Designing a minibinder against a Paraprevotella acyltransferase

An exposed stretch of beta strand poses a chemical problem. Its backbone needs hydrogen-bond partners to replace water, while its side chains mix greasy, polar and charged groups that each need suitable neighbours. The site on this Paraprevotella acyltransferase is made largely of strands and loops, and the binder is a 93-residue miniprotein.

Target sequence: MLSIGNDCTFSSTIIDVRKSVAIGNGCTFEDGVVIIDSDAHSLDFRDRRISEKDEANKINAAILIGDNVHVCIGSLILKGVTIGNNVRIGPYAVVTKSIPDNCVVEGNPARRTGYV

Starting binder: QIMKVDISSPNGKILSSKEIDLINQILDLMEKAAKEKKKDRRKLLREARKRVRELLKKNGVDNLTVDVDVTKVPEDDDDDDFGWRFTPVIIIN

Predicted complex (target, then binder):
Amino acid sequence: MLSIGNDCTFSSTIIDVRKSVAIGNGCTFEDGVVIIDSDAHSLDFRDRRISEKDEANKINAAILIGDNVHVCIGSLILKGVTIGNNVRIGPYAVVTKSIPDNCVVEGNPARRTGYV
Amino acid sequence: QIMKVDISSPNGKILSSKEIDLINQILDLMEKAAKEKKKDRRKLLREARKRVRELLKKNGVDNLTVDVDVTKVPEDDDDDDFGWRFTPVIIIN
């Protein structure tokens, strides 16, 4: 399931949904942002004959994005993350953990560097 | 519910509730279409594209361009079972 709130802006954003992604109102997603709520298939193609391993790696966890979230260029939002309201995610960030309201986060992995 | 959506707004247009409702209807249509497991890929894609065109025309929205593709994906442990993954590209002008 994918749902998108009102007043959002997208600039070449990829949303890869296997469980659910919910986006609130007034969000901005810049170029190259990727939102993916699952582990990718194992990138080790030598293991593709082992379907049990591929199925064990299909761990999906919902992504929830609140209102007034700005996701800057090239950032990646990963499975199981809940992003609060009024959050700014800096360029090329990799968000692996949930973010409270009113935060600025940056880096890979993303860490709080300020408040909004 | 396997879907990969590419959404872009080249002019930075803010999506209205009408546009969002239509996008959500398109996503729902594709999720339902993906459950038709026994259809030929070409027929499935043709029908999905037709339904999307009809939905856009019915709602009078002329600033959305929607291109649709579909690929076969493996399902769980069933030998011959597979699913469909729609990959809509939605451009907001």

All structures and binding outcomes here come from computation, and none has been measured.

In the starting model, the binder's first strand pairs with the target backbone from Phe10 to Val17. Its first helix rests on target Leu2 and Ile4, and its Arg85 forms a salt bridge with target Asp16. Each design mutates the parent sequence, meaning the best binder so far.

Does mutating lysine 13 to glutamate and isoleucine 20 to glycine give better affinity than the parent sequence has?

Prediction: No, far poorer affinity. In the parent, loop residue Lys13 grazes target Cys8 and Thr9, and helix residue Ile20 packs against target Ile4. The mutant has no reliable placement. Glycine removes the packing side chain and may loosen the helix, but the charge reversal could also contribute.

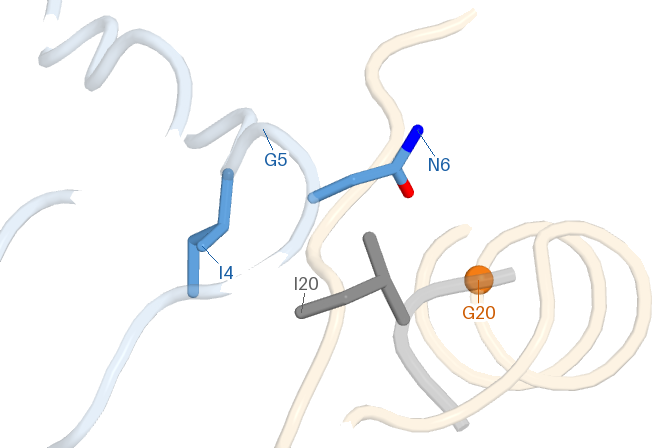
Isoleucine 20 to glycine, overlaid on the parent's pose near target Ile4, Gly5 and Asn6, with the old side chain gray, the new residue orange and target residues blue. Each close-up shows one of several predicted models, with close polar atoms joined by dashes; some don't hold up in repeat predictions, and the text doesn't count them.

If serine 17 to histidine and asparagine 24 to isoleucine were the only differences from the parent, would binding remain the same?

Prediction: No, it would decrease. Both sit in the first helix, Ser17 brushing target Asn6 and Asn24 lying lightly against target Leu2 to Ile4. The model cannot place the mutant confidently. These lightly touching positions may have little room for bulk, though either mutation could be responsible.

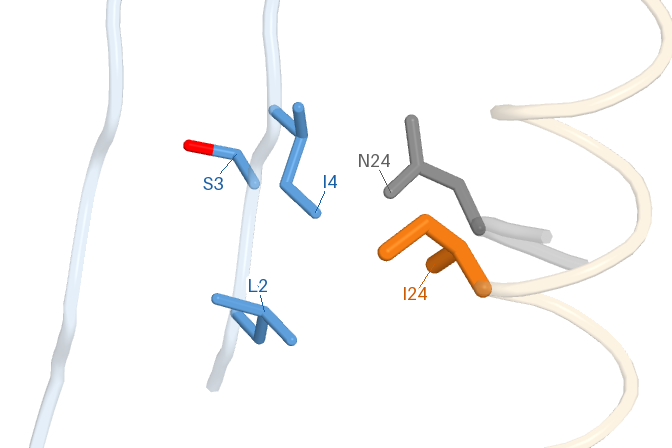
Asparagine 24 to isoleucine, with target Leu2, Ser3 and Ile4.

How does glutamine 1 to tryptophan affect recognition of the target?

Prediction: Recognition suffers. Gln1, at the binder's tip, only skims target Met1, Val17, Arg18 and Lys19. With tryptophan the binding position becomes uncertain, perhaps because a large ring suits this partly charged edge poorly.

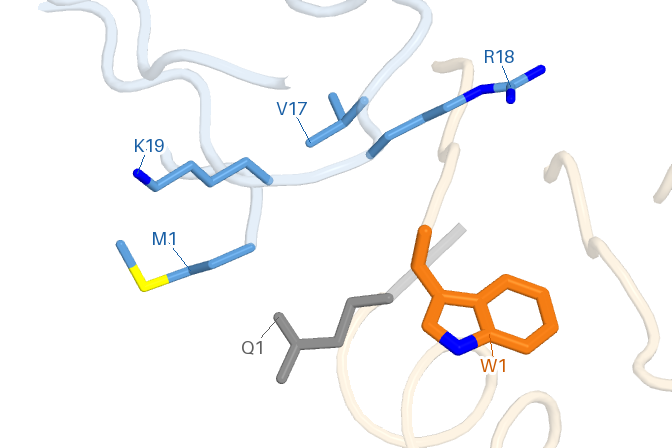
Glutamine 1 to tryptophan, overlaid on the parent's pose near target Met1, Val17, Arg18 and Lys19.

Can you tell me whether leucine 15 to tyrosine improves or worsens binding?

Prediction: It worsens it greatly. Loop residue Leu15 packs against target Phe10 and makes a backbone hydrogen bond with target Cys8. No dependable complex emerges with tyrosine, whose longer, rigid side chain plausibly fails to fit where leucine does.

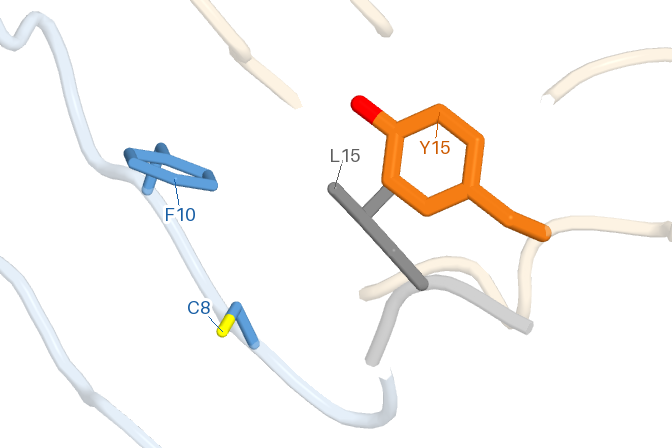
Leucine 15 to tyrosine, overlaid on the parent's pose near target Cys8 and Phe10.

Does serine 8 to lysine give better affinity than the parent has?

Prediction: Yes, better affinity. In the first strand, Ser8 grazes target Phe10 to Ser12, and Lys8 similarly grazes Ser11 and Ser12. Nearby, binder Ser9 gains a backbone hydrogen bond with target Ser11 and binder Ser17 bonds to target Asn6, while binder Ile7 loses its backbone bond with target Ser12. The benefit may therefore be indirect, through adjusted strand pairing. This design becomes the parent.

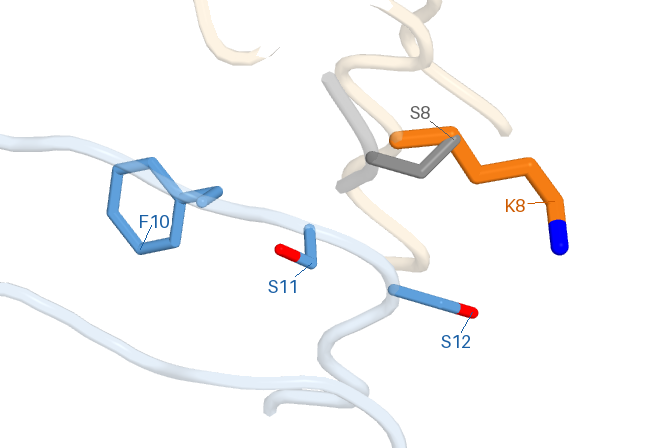
Serine 8 to lysine, with target Phe10, Ser11 and Ser12.

If lysine 8 to aspartate were the only change, would binding remain the same?

Prediction: No, it would fall sharply. The light touch of Lys8 on target Ser11 and Ser12 gives way to an unresolved complex. So little contact hardly explains the loss, but aspartate reverses the charge and generally favors strands poorly.

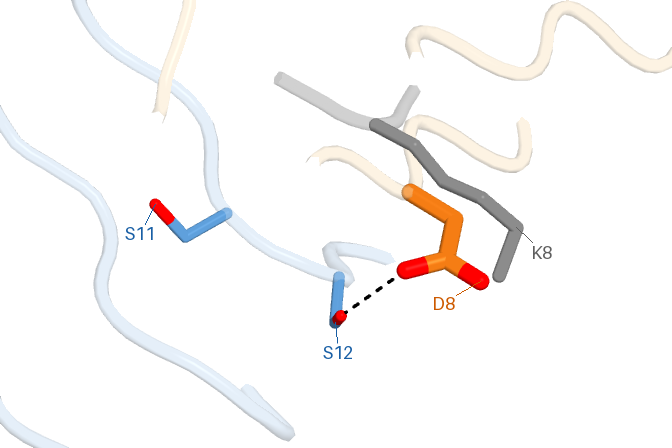
Lysine 8 to aspartate, with target Ser11 and Ser12.

What happens to recognition when lysine 8 to aspartate is combined with serine 9 to leucine?

Prediction: Recognition suffers badly. In the parent, Ser9 pairs through its backbone with target Ser11, next to Lys8. The double mutant finds no convincing position. Aspartate already does comparable harm alone, so this says little about leucine.

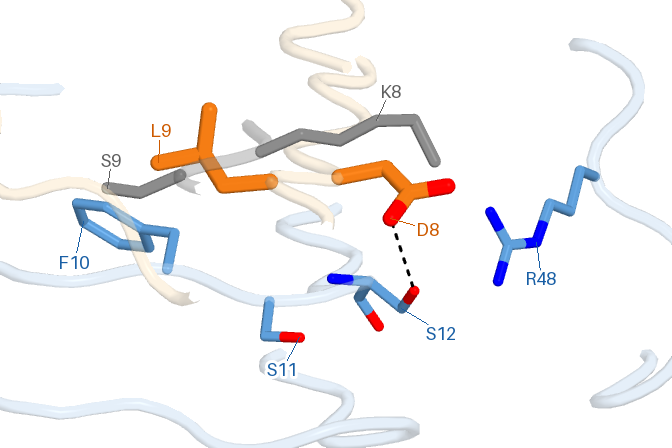
Serine 9 to leucine and lysine 8 to aspartate, with target Phe10, Ser11, Ser12 and Arg48.

Do aspartate 6 to phenylalanine and serine 9 to leucine together improve or worsen binding?

Prediction: They worsen it greatly. Asp6 lies lightly along target Ser12 to Ile14, and Ser9 bonds to target Ser11. Making both strand residues large and greasy leaves the docking uncertain, and this design cannot separate their effects.

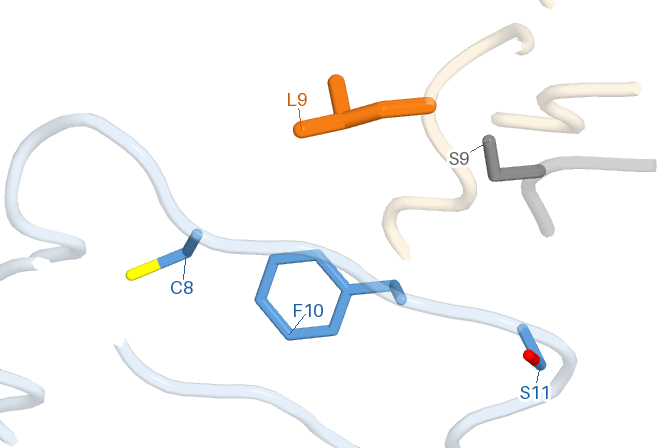
Serine 9 to leucine, overlaid on the parent's pose near target Cys8, Phe10 and Ser11.

Does aspartate 6 to phenylalanine alone give better affinity than the parent has?

Prediction: No, far poorer affinity. A ring might seem a better neighbour for target Ile14 than the barely engaged aspartate, yet no trustworthy complex forms in this sequence background. The contacts offer no explanation.

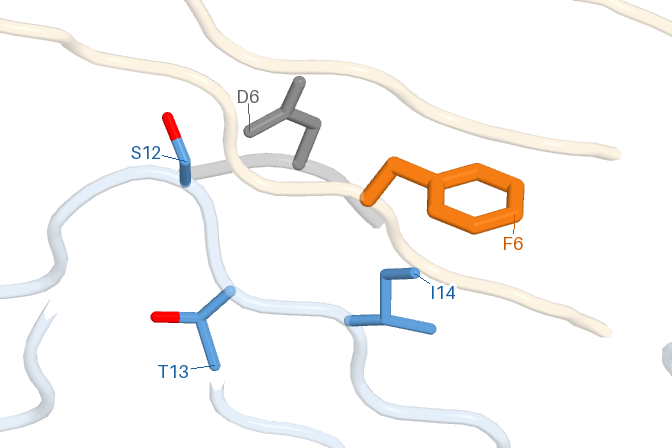
Aspartate 6 to phenylalanine, with target Ser12, Thr13 and Ile14.

Would binding remain the same with isoleucine 20 to asparagine, glutamate 31 to phenylalanine and aspartate 76 to lysine?

Prediction: No, it would drop steeply. In the parent's first helix, Ile20 packs against target Ile4 to Asn6 and Glu31 against target Met1, while Asp76 in the second strand has no lasting target contact. The mutant cannot be placed reliably. Asparagine may cover target Ile4 poorly, but no mutation is isolated.

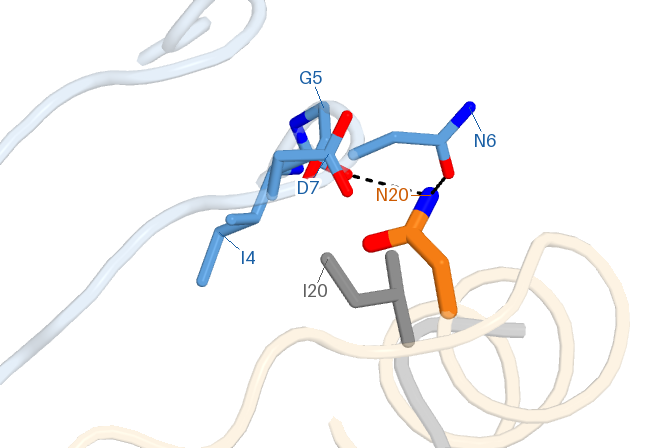
Isoleucine 20 to asparagine, with target Ile4, Gly5, Asn6 and Asp7.

Could you help me understand how isoleucine 7 to leucine affects recognition?

Prediction: Recognition suffers. Like Ile7, Leu7 packs on target Phe10 and pairs its backbone with target Thr13. Elsewhere, binder Ser17 and Ile20 lose their hold on target Asn6, and the salt bridge from binder Arg85 to target Asp16 disappears. Moving the side chain's branch point may shift how the whole binder sits.

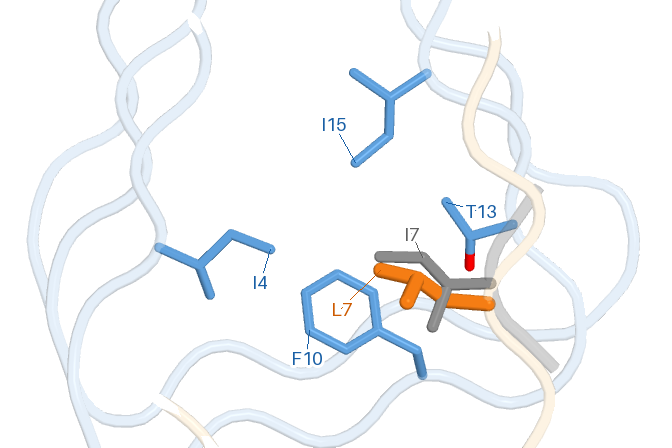
Isoleucine 7 to leucine, with target Ile4, Phe10, Thr13 and Ile15.

Do methionine 3 to proline and isoleucine 14 to threonine improve or worsen binding?

Prediction: They worsen it greatly. Strand residue Met3 makes a backbone hydrogen bond with target Val17, and loop residue Ile14 packs against target Asp7. The mutant has no settled binding mode. Proline lacks a backbone NH and disrupts strands, making it the likelier cause, although threonine also trims the loop's packing surface.

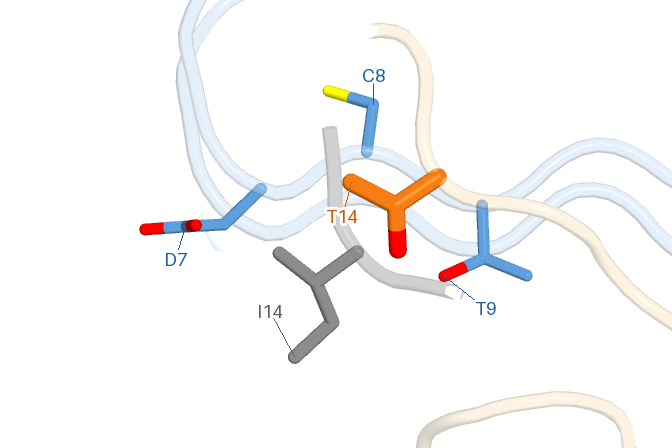
Isoleucine 14 to threonine, with target Asp7, Cys8 and Thr9.

Does serine 9 to leucine alone give better affinity than the parent has?

Prediction: No, far poorer affinity. Ser9 bonds to target Ser11, whereas the leucine mutant cannot be docked with confidence. That bond uses backbone atoms, which leucine also has, so the trouble may be crowding or an altered shape where the binder's strand ends.

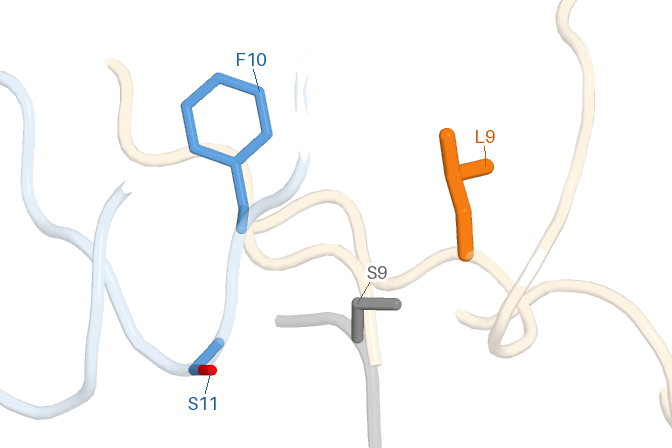
Serine 9 to leucine, overlaid on the parent's pose near target Phe10 and Ser11.

If methionine 3 to isoleucine and lysine 8 to tyrosine were the only changes, would binding remain the same?

Prediction: No, it would decrease. Ile3 keeps the backbone bond with target Val17, and Tyr8 packs on target Ser12, which lysine only grazed. However, binder Ser17 loses its hydrogen bond to target Asn6. Closer contact evidently need not help, though neither mutation can be blamed alone.

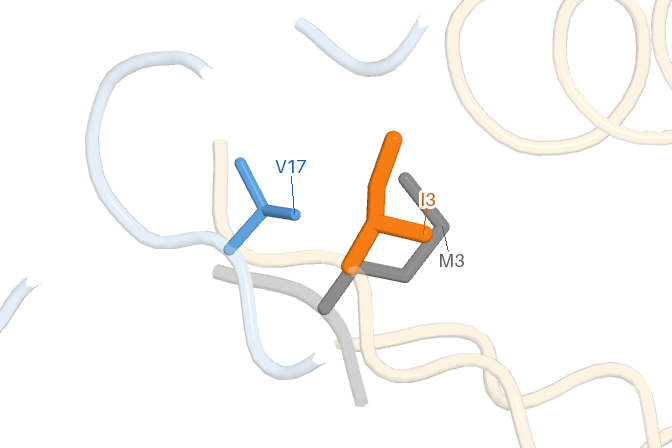
Methionine 3 to isoleucine, with target Val17.

How is recognition affected by glutamine 1 to serine, aspartate 6 to phenylalanine and lysine 13 to arginine?

Prediction: Recognition improves greatly. Gln1 only brushed target Val17 and Arg18, but Ser1 hydrogen-bonds to the backbone of target Met1. Phe6 packs on target Ile14, which aspartate hardly reached, and Arg13 grazes target Cys8 and Thr9 as lysine did. The gain comes despite binder Ser17 losing its bond to target Asn6 and binder Ile20 its packing on target Gly5. Phe6 alone was harmful on the same parent, so one or both companions must matter, perhaps by steadying a pose that accommodates the ring. All three mutations are carried forward.

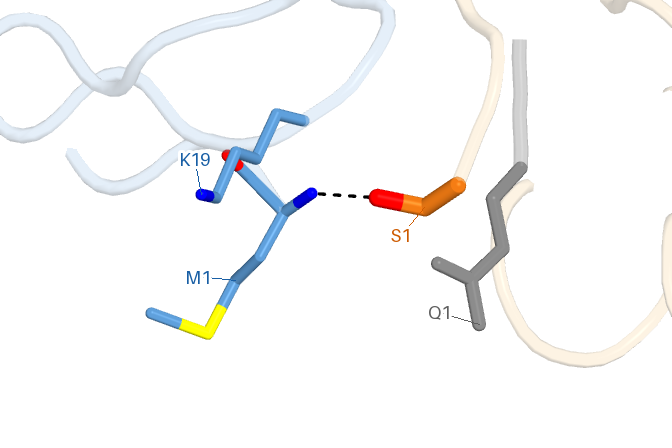
Glutamine 1 to serine, with target Met1 and Lys19.

Can you tell me whether serine 17 to lysine improves or worsens binding?

Prediction: It improves it. Both residues merely skim target Asn6, so the contacts do not explain the gain. Lysine may stabilize the helix or complement acidic residues such as target Asp7, though no salt bridge appears. Lys17 joins the parent sequence.

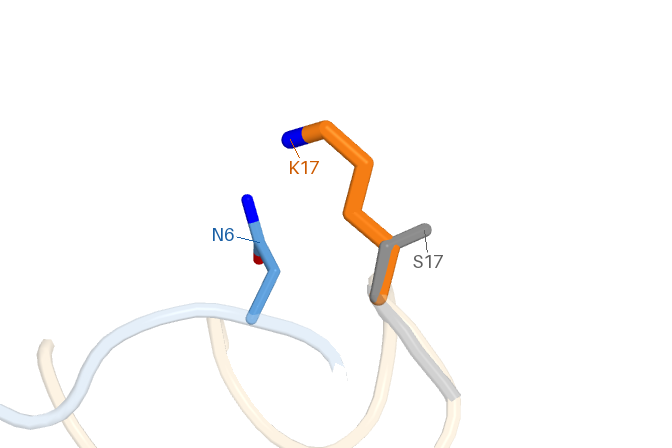
Serine 17 to lysine, with target Asn6.

Do isoleucine 20 to threonine and leucine 27 to phenylalanine give better affinity than the parent has?

Prediction: Yes, better affinity. Thr20 keeps the packing on target Ile4 but gives up target Asn6, while Phe27 covers target Leu2 and Ile4 as leucine did. Binder Ile23 now also packs on target Ile4, and binder Ser9 regains a backbone bond with target Phe10. Threonine retains isoleucine's branched shape, unlike glycine or asparagine, and together with the larger ring may seat the helix better. The pair is kept, with credit shared.

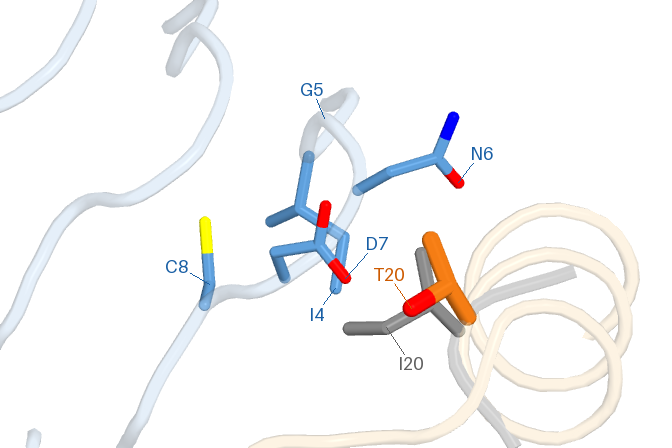
Isoleucine 20 to threonine, with target Ile4 through Cys8.

Would binding remain the same with glutamate 31 to serine and arginine 85 to asparagine?

Prediction: No, it would decrease sharply. Position 31 only grazes target Met1 either way. Arg85, in the third strand, forms a salt bridge with target Asp16 despite lying near the like-charged target Arg18, whereas Asn85 makes no lasting contact. New packing of binder Ile2 on target Arg18 does not compensate. The lost bridge is the likelier cause, though it is not isolated.

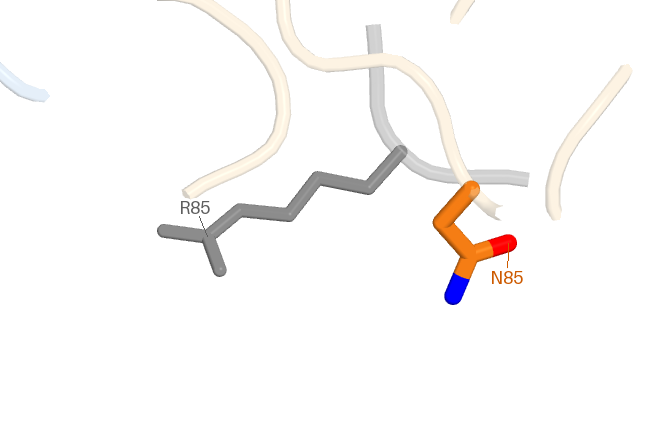
Arginine 85 to asparagine, with the parent overlaid on the new pose and no target residue close enough to draw.

The best design overall is the one that introduced Thr20 and Phe27, and it also carries Ser1, Phe6, Lys8, Arg13 and Lys17. Its modelled interface is confident, and it is predicted to bind far better than the starting binder.

Final binder: SIMKVFIKSPNGRILSKKETDLINQIFDLMEKAAKEKKKDRRKLLREARKRVRELLKKNGVDNLTVDVDVTKVPEDDDDDDFGWRFTPVIIIN

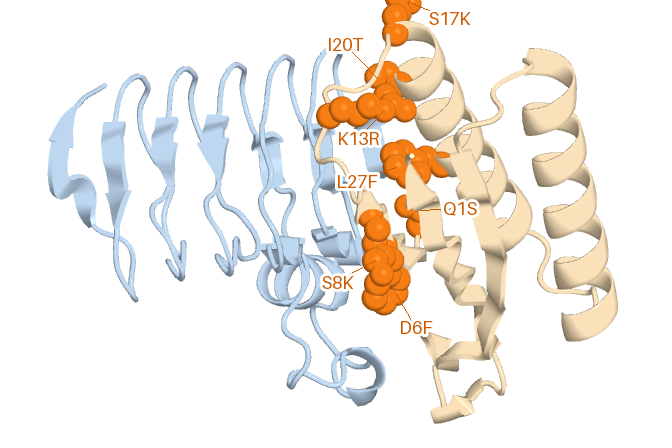
The final complex, with the target pale blue, the binder pale orange and side chains that differ from the start as orange spheres.

The predictions favor a binder that extends the target's sheet, with backbone bonds from binder positions 3, 5, 7, 9 and 15 to the target between Cys8 and Val17. Around this pairing, they favor fitted hydrophobic side chains: binder Ile7 and Leu15 on target Phe10, and binder Val5, Ile23 and Phe27 over target Leu2 and Ile4, joined by a branched residue at position 20. Among polar residues, they favor a small serine at 9, lysines at 8 and 17, and an arginine at 85 that reaches target Asp16. Binder Phe6 on target Ile14 is favored only in company, here with Ser1 and Arg13.

The predictions argue against tryptophan at 1, leucine at 7 or 9, aspartate at 8 and tyrosine at 15. Less certainly, because these came with other mutations, they disfavor proline in the pairing strand, glycine or asparagine at 20, and losing the arginine at 85.